Substitutions in a minibinder against a Pseudonocardia single-stranded DNA-binding protein

The target is a single-stranded DNA-binding protein from Pseudonocardia, a member of a family that coats exposed DNA strands during replication and repair.

Target sequence: MNEITLAGNLGKTPELVFSERTGEAVLRFSIACNDRYFDRQSGEWRDAKPVWTDVVAFGALAENAANSLAAGDAVVVIGKLADNSFTPEGADYPVRRTELRAQTIAPDLRRAPATLTRRTRREPSGSTTAPQPAG

The binder is a 73-residue miniprotein with this starting sequence: DRHARIVERYLRRLRARGFTVRATRRPGVFDLPGGRAFFERDGDDLLIRIVFGRDARADFAEARRLVREVLAE

Folding the sequences together gives this model.
């Protein structure tokens, strides 16, 4: 099972990139996931070292996230872990990388309130006779 | 140059929608009210990035929607 849910904070404000060749929007960012553990000696919860996870989003999800998120924002990401390993030039051994390919990105309301903007129904073009797909 | 035409079409659409667009000292980088547009070549591809502050969120969505419209032409 490679689908997981992670909660964490964005490192930097993500920037959306459009490719002219493909027409696709892509958003890449990292989230810091802080585990807590109970320290029985002190009687208090303590933070473990943050675990950084790379996240990628595509299409409408990428655009919505870019329009919504900034550095430090607390989010919950649901997605699939994917191998993003690559083989450097001239190497016969890949550099292991993993990334979380997001299916859902949501504000973490445990940490801060959020304002939600309702997506308006996509307006049909003025001359089309075919229905438009939902965005 | 194909990329130059895409950039010019996009800037024209922005100005038609009332954006004040100013060139910066960096080629392919333009100032917008509350934001900036970046056009960067990556081999044969043109990468387009529109950055706005939180206070310009509505303009942000409009400027990004225009990217899709220009690219669909």
């Amino acid at each position: 099972m490679n689908e997981i849910t992670l909660a964490g904070n964005l490192g930097k404000t993500p920037e959306l990139v459009f490719s002219e060749r493909t027409g696709e929007a892509v958003l890449r960012f990292s989230i810091a996931c802080n585990d807590r553990y109970f320290d029985r000696q002190s009687g208090e919860w303590r933070d473990a070292k943050p675990v950084w996870t790379d996240v990628v989003a595509f299409g409408a999800l990428a655009e919505n996230a870019a329009n919504s998120l900034a550095a430090g924002d607390a989010v919950v990401v649901i997605g699939k872990l994917a191998d993003n390993s690559f083989t450097p030039e001239g190497a016969d051994y890949p550099v292991r990388r993993t990334e979380l390919r997001a299916q859902t990105i949501a504000p973490d309301l445990r940490r801060a309130p959020a304002t939600l903007t309702r997506r308006t129904r996509r307006e049909p073009s003025g001359s089309t006779t075919a229905p438009q797909p939902a965005g | 140059d194909r990329h130059a035409r895409i950039v010019e079409r996009y800037l024209r659409r922005l100005r038609a929608r009332g954006f004040t667009v100013r060139a910066t000292r960096r080629p392919g980088v333009f100032d917008l009210p509350g934001g900036r547009a970046f056009f960067e070549r990556d081999g044969d591809d043109l990468l387009i990035r529109i950055v706005f502050g939180r206070d310009a969120r509505a303009d942000f969505a409009e400027a990004r929607r225009l990217v899709r419209e220009v690219l669909a032409e």

The site centers on a target strand running from Leu16 to Ser19, with Thr13 to Glu15 in the loop before it and Glu20 and Arg21 in the loop after. Beside it lies a helix bearing Glu63, Ala66, Asn67 and Ser68, followed by a stretch leading to Asp73. In the starting design, the binder's third strand pairs with the target strand, its second helix lies against target Leu16, Phe18 and the target helix, and its first helix reaches target Glu20. All structures and effects on binding described here are computed, not measured. Each candidate carries one substitution and is compared with the parent sequence, meaning the best design up to that point.

The first candidate changes binder Leu46 to Tyr, and under this substitution the predicted affinity moves sharply downward. Leu46, on the third strand, makes a backbone hydrogen bond with target Glu20 and rests against that residue. With Tyr, the binder cannot be placed reliably on the target. Tyr has the same backbone groups, so the likely difficulty is fitting its large ring.

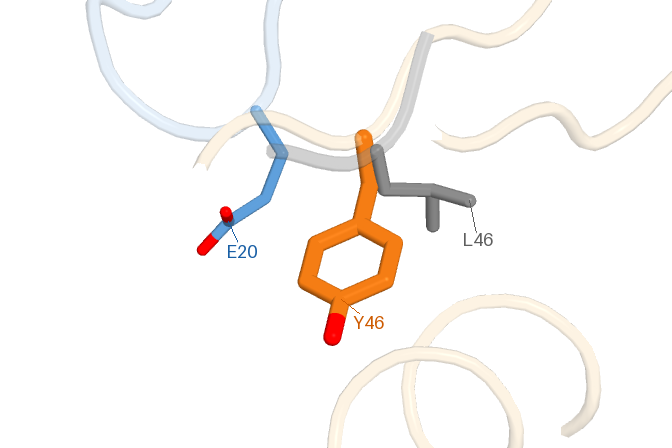
Leu46 to Tyr is overlaid on the parent pose near target Glu20, with the old side chain gray, the new one orange and the target blue. Only one of the repeated predictions is pictured each time, with dashes for its possible hydrogen bonds; the text goes by what most predictions agree on, which may be fewer bonds.

For binding to the target, changing binder Leu47 to Thr is predicted to be harmful. Leu47 reaches from the third strand to target Val17 and Ser19. Thr keeps only the Val17 contact, and neighboring binder Leu46 stops packing against target Glu20. The shorter side chain seems unable to span the same surface.

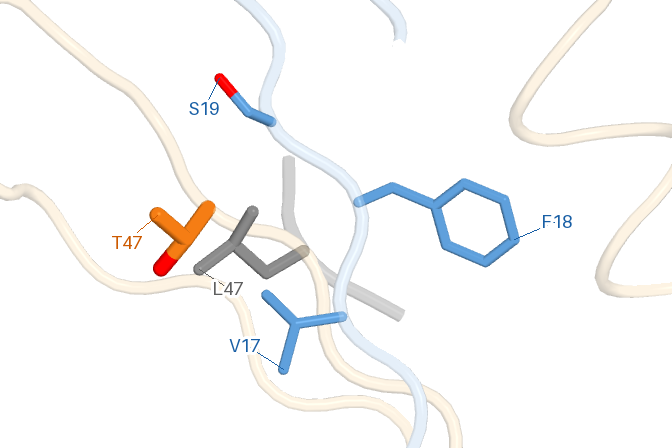
Leu47 to Thr is shown with target Val17, Phe18 and Ser19.

The binder's Ile48 to Trp change seems to hurt predicted binding badly. Ile48 sits in the middle of the strand pairing, with its backbone hydrogen-bonded to that of target Phe18. The Trp variant has no dependable bound arrangement, perhaps because the indole is too bulky to let the strands meet.

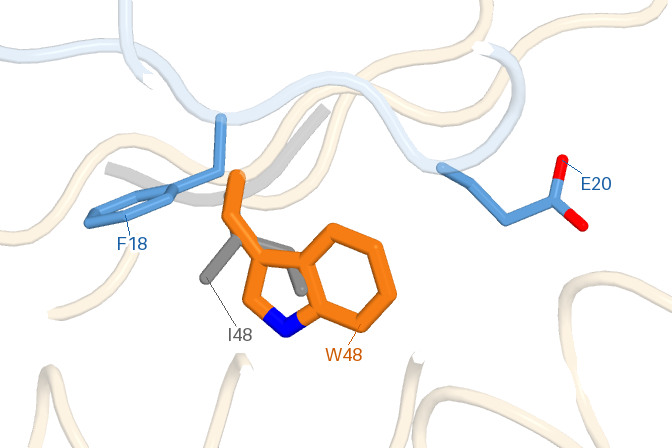
Ile48 to Trp is shown with target Phe18 and Glu20.

With Asp45 to Glu in place, the binder is predicted to fall far short of the parent sequence. Asp45, on the third strand, hydrogen-bonds to target Ser19 and to the backbone of Glu20 and Arg21, while fitting against Ser19 and Arg21. It does so despite the nearby negative charge of Glu20. The Glu variant yields no trustworthy pose. Since the charge is unchanged, the extra methylene probably carries the carboxylate past its partners.

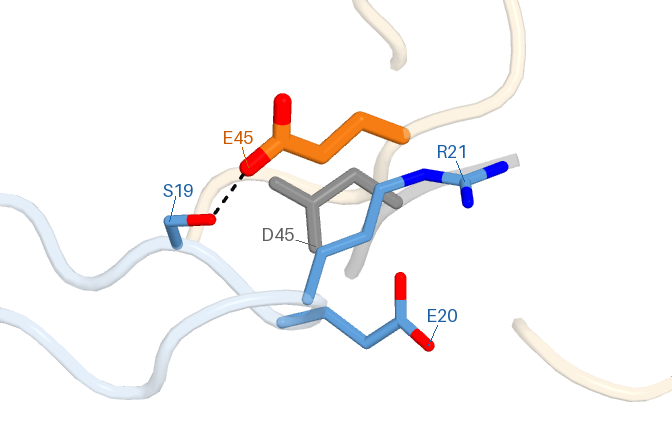
Asp45 to Glu is shown with target Ser19, Glu20 and Arg21.

The modelled complex between the target and the binder's Val67 to Trp variant is less tight than that of the parent sequence. Val67, on the second helix, touches target Phe18. Trp keeps that contact and reaches target Glu20, while binder Ile48 gains packing with target Phe18 and binder Arg57 engages target Ser68. These added contacts do not explain the decline, though accommodating so large a ring may carry a cost.

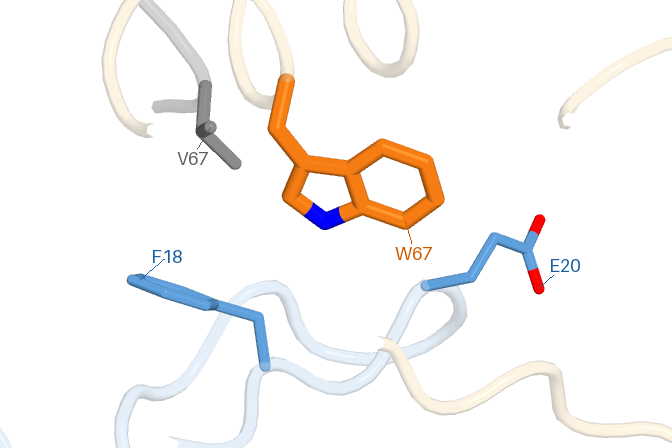
Val67 to Trp is shown with target Phe18 and Glu20.

Predicted affinity after changing binder Arg68 to Val is reduced. From the second helix, Arg68 lies against target Phe18 and forms a salt bridge with target Glu63. The Val variant's position on the target is uncertain. Val has neither the reach nor the charge for that bridge and is less suited to a helix, any of which could contribute.

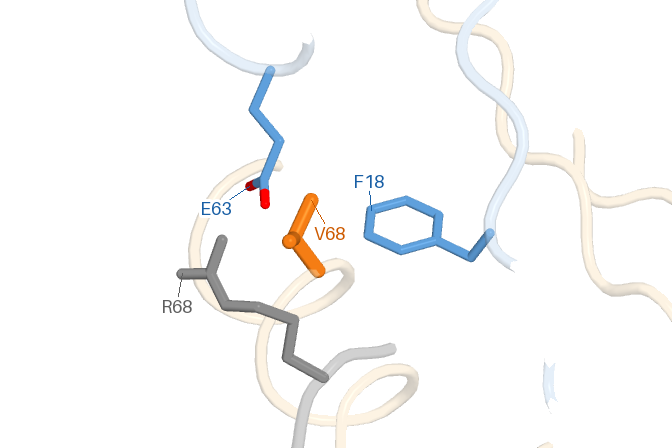
Arg68 to Val is overlaid on the parent pose beside target Phe18 and Glu63.

Under the Asp45 to Gly substitution, the binder's computed affinity drops steeply. Gly has no side chain to take over the hydrogen bonds to target Ser19 and the loop backbone, and no reliable docking emerges. Added flexibility in the binder strand may compound the loss.

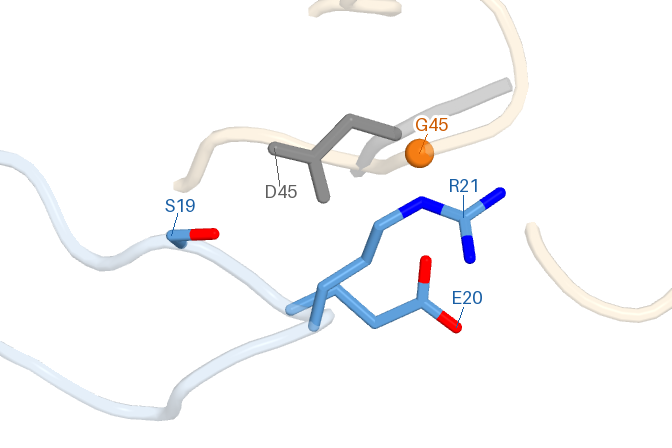
Asp45 to Gly is shown with target Ser19, Glu20 and Arg21.

For modelled binding, changing binder Asp45 to Ser is very harmful. The Asp contacts with target Ser19, Glu20 and Arg21 give way to a poorly defined complex. Ser can form hydrogen bonds, but a short, neutral hydroxyl apparently cannot replace a carboxylate that accepts them from several directions.

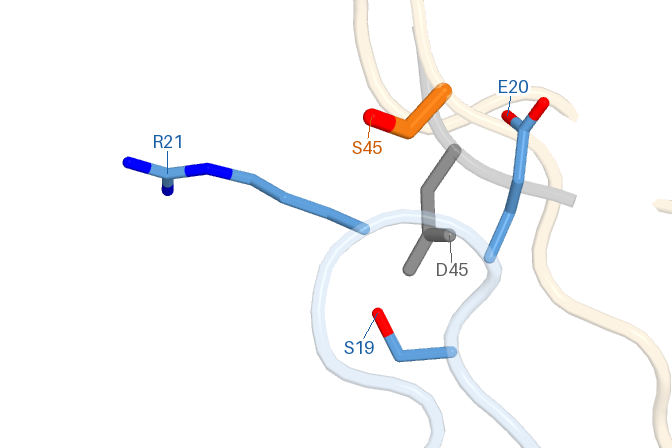
Asp45 to Ser is shown with target Ser19, Glu20 and Arg21.

The binder's Leu47 to Val change is expected to hurt binding greatly. Where Leu covers target Val17 and Ser19, the Val variant finds no convincing placement. Val and Thr are both shorter than Leu and branch at the beta carbon, which suggests that reach and shape matter here beyond hydrophobicity alone. The contacts do not show why Val fares worse than Thr.

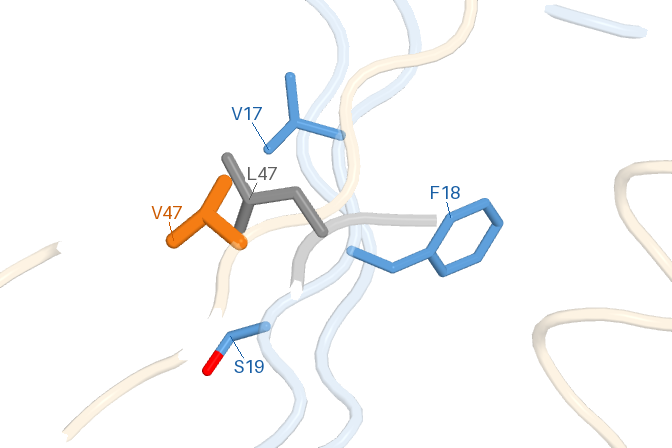
Leu47 to Val is shown with target Val17, Phe18 and Ser19.

With Asp45 to Gln in place, the binder appears in the predictions to underperform the parent sequence by a wide margin. Gln removes the like charge near target Glu20, but leaves no credible pose in which to follow the hydrogen bonds to the target loop. Taken with Glu, Gly and Ser, this suggests that the position needs both the length and the carboxylate of Asp.

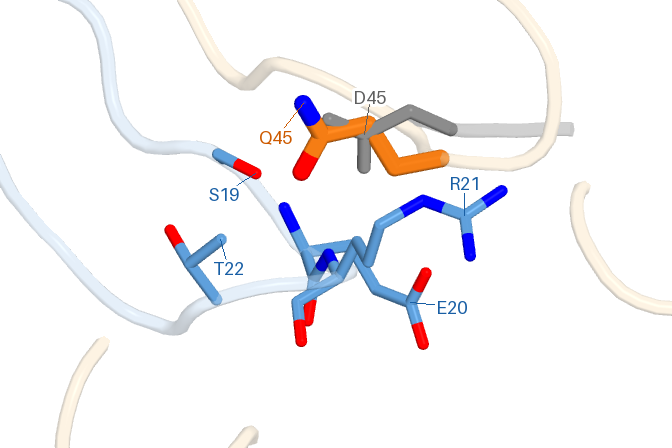
Asp45 to Gln is overlaid on the parent pose with target Ser19, Glu20, Arg21 and Thr22.

The complex with the binder's Leu71 to Tyr variant is predicted to be about as tight as that of the parent sequence. Leu71, near the end of the second helix, contacts target Glu20, whereas Tyr meets target Thr22 and Gly23 and the whole binder shifts. Binder Asp42 gains a salt bridge to target Arg28, and binder Ile48 and Phe60 gain packing with target Glu20 and Leu16, respectively. Binder Leu46, Leu47 and Val51 each give up some packing. The gains and losses seem to cancel, and Leu71 stays.

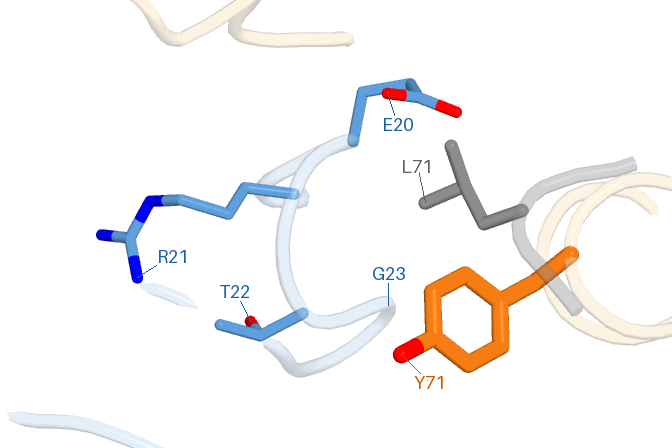
Leu71 to Tyr is shown with the parent binder overlaid on the new pose, beside target Glu20, Arg21, Thr22 and Gly23.

Computed affinity after changing binder Leu46 to Ile is reduced. The pose becomes too uncertain to tell whether the backbone hydrogen bond and packing with target Glu20 survive. Ile is the same size as Leu, so moving the branch closer to the backbone is a plausible cause.

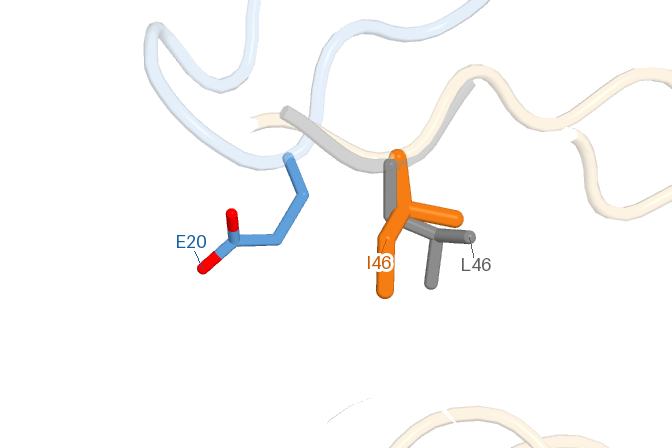
Leu46 to Ile is overlaid on the parent pose near target Glu20.

Under the Arg64 to Met substitution, the binder's predicted affinity moves upward. Arg64, on the second helix, lies across target Leu16 and Phe18 and hydrogen-bonds to target Asn67. Met gives up that bond, keeps both hydrophobic contacts and packs against target Glu63 and Asn67. Binder Ile50 also comes against target Phe18, and binder Phe60 against target Leu16. A flexible, nonpolar side chain probably suits this patch better than a charged group that prefers water. Met64 is carried forward in the parent sequence.

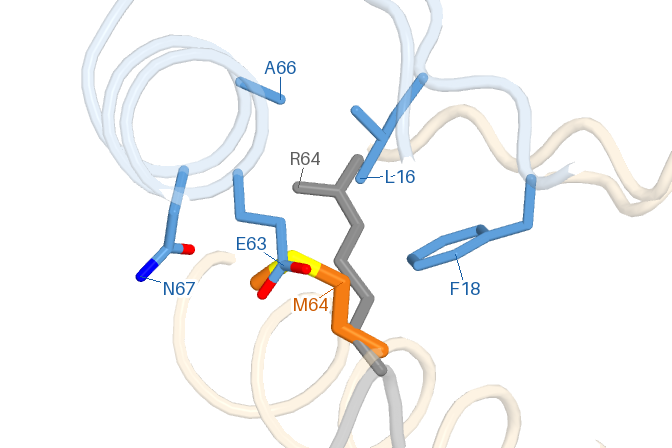
Arg64 to Met is shown with target Leu16, Phe18, Glu63, Ala66 and Asn67.

For predicted binding, changing binder Leu46 to Asn is of little consequence. Asn keeps both the backbone hydrogen bond and the packing with target Glu20. Around that target residue, binder Arg2 trades its salt bridge for a hydrogen bond to the backbone, binder His3 gains a hydrogen bond and packing, and binder Asp45 loses both its bond to the backbone and the close approach of like charges. Asn branches at the gamma carbon and is compact, much like Leu, so shape may explain why it is tolerated when Tyr and Ile, tested on the earlier parent, are not. Leu46 is retained.

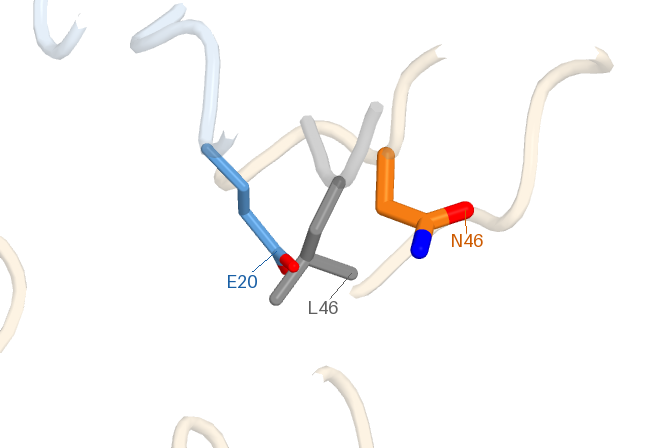
Leu46 to Asn is shown with target Glu20.

The binder's Arg2 to Gln change seems to do almost nothing to computed affinity. The salt bridge from the first helix to target Glu20 becomes a glancing contact, while binder Arg68 picks up packing with target Phe18 and a hydrogen bond to the backbone of target Gly23. Either the bridge contributes little or these gains offset it. The parent sequence keeps Arg2.

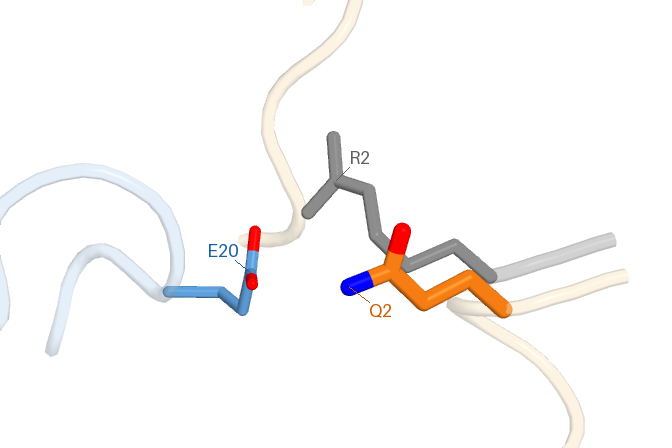
Arg2 to Gln is shown with target Glu20.

With Phe60 to Met in place, the binder is predicted to outbind the parent sequence. In that parent, Phe60 on the second helix contacts target Leu16, Ala66 and Asn67, and Met touches the same residues. Elsewhere, binder Val51 reaches target Thr13 and binder Arg54 hydrogen-bonds to the backbone of target Ala71, while binder Ile50 loses its packing with target Phe18. The more pliable Met may let this end of the binder settle closer. Met60 joins Met64 in the parent sequence.

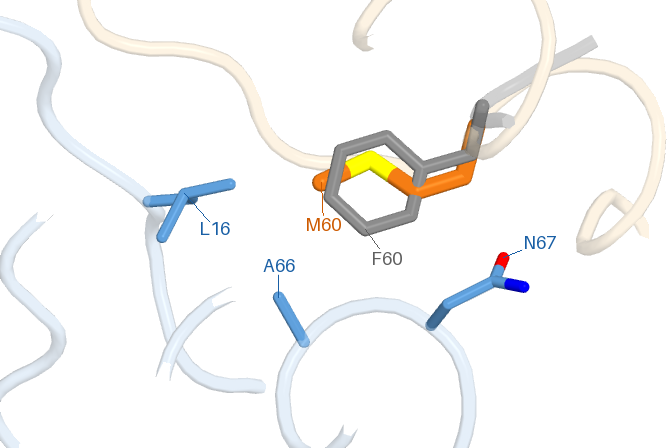
Phe60 to Met is shown with target Leu16, Ala66 and Asn67.

Expected affinity after changing binder Arg54 to Glu is reduced. From its loop, Arg54 rests on target Ala70, hydrogen-bonds to the Ala71 backbone and forms a salt bridge with Asp73. Glu retains only the Ala70 contact, and new packing between binder Arg68 and target Glu63 does not make up the difference. The likely reason is that Glu can neither donate that hydrogen bond nor pair with another acid.

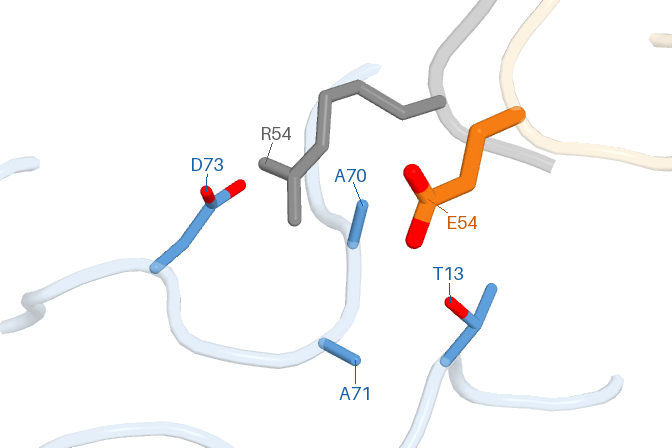
Arg54 to Glu is shown with target Thr13, Ala70, Ala71 and Asp73.

The complex with the binder's Met60 to Ala variant is modelled as less tight than that of the parent sequence. Met covers target Leu16, Ala66 and Asn67, whereas Ala only grazes Asn67. Binder Ile50 regains target Phe18 and binder Met64 reaches target Ala66, but these adjustments apparently cannot replace the missing side chain. Met60 stays.

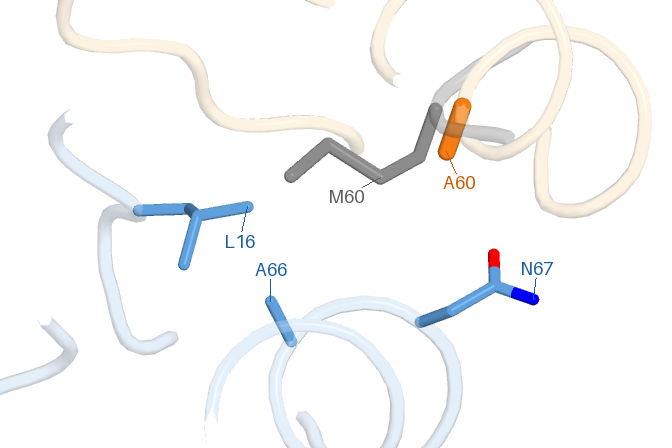
Met60 to Ala is shown with target Leu16, Ala66 and Asn67.

The best design overall combines Arg64 to Met with Phe60 to Met. It is predicted to bind far better than the starting design, and its interface is modelled with confidence.

Final sequence: DRHARIVERYLRRLRARGFTVRATRRPGVFDLPGGRAFFERDGDDLLIRIVFGRDARADMAEAMRLVREVLAE

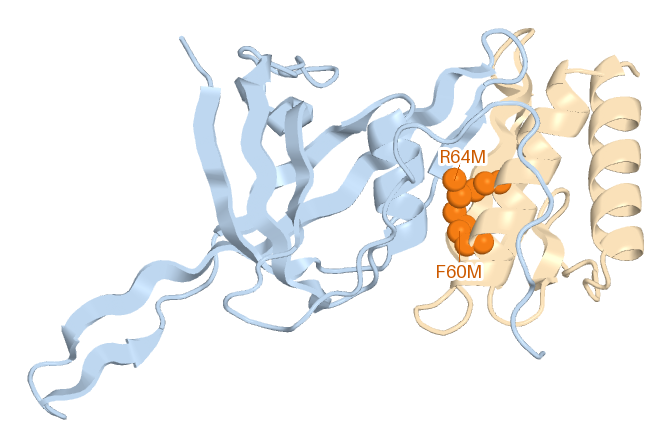
The final complex shows the target in pale blue and the binder in pale orange, with the substituted Met60 and Met64 side chains as orange spheres.

Against this target, the predictions favor a binder strand whose positions 46, 48 and 50 pair by backbone hydrogen bonds with target Glu20, Phe18 and Leu16. Binder Asp45 appears to anchor that strand at target Ser19 and the following loop, and Glu, Gln, Ser and Gly are all very costly in its place. Binder position 46 accepts Leu or Asn but disfavors Ile and Tyr, position 47 prefers Leu to the shorter, beta-branched Thr and Val, and position 48 strongly prefers Ile to Trp.

On the binder's second helix, the predictions favor long, flexible, nonpolar side chains over target Leu16, Phe18 and the adjacent helix, with Met the best of those tried at both 60 and 64. They also favor keeping binder Arg54 and Arg68 opposite target Asp73 and Glu63, while binder positions 2 and 71 tolerate Gln and Tyr, respectively. They argue against trimming position 60 to Ala, reversing the charge at 54, or enlarging Val67 to Trp, where extra contact comes with weaker predicted binding.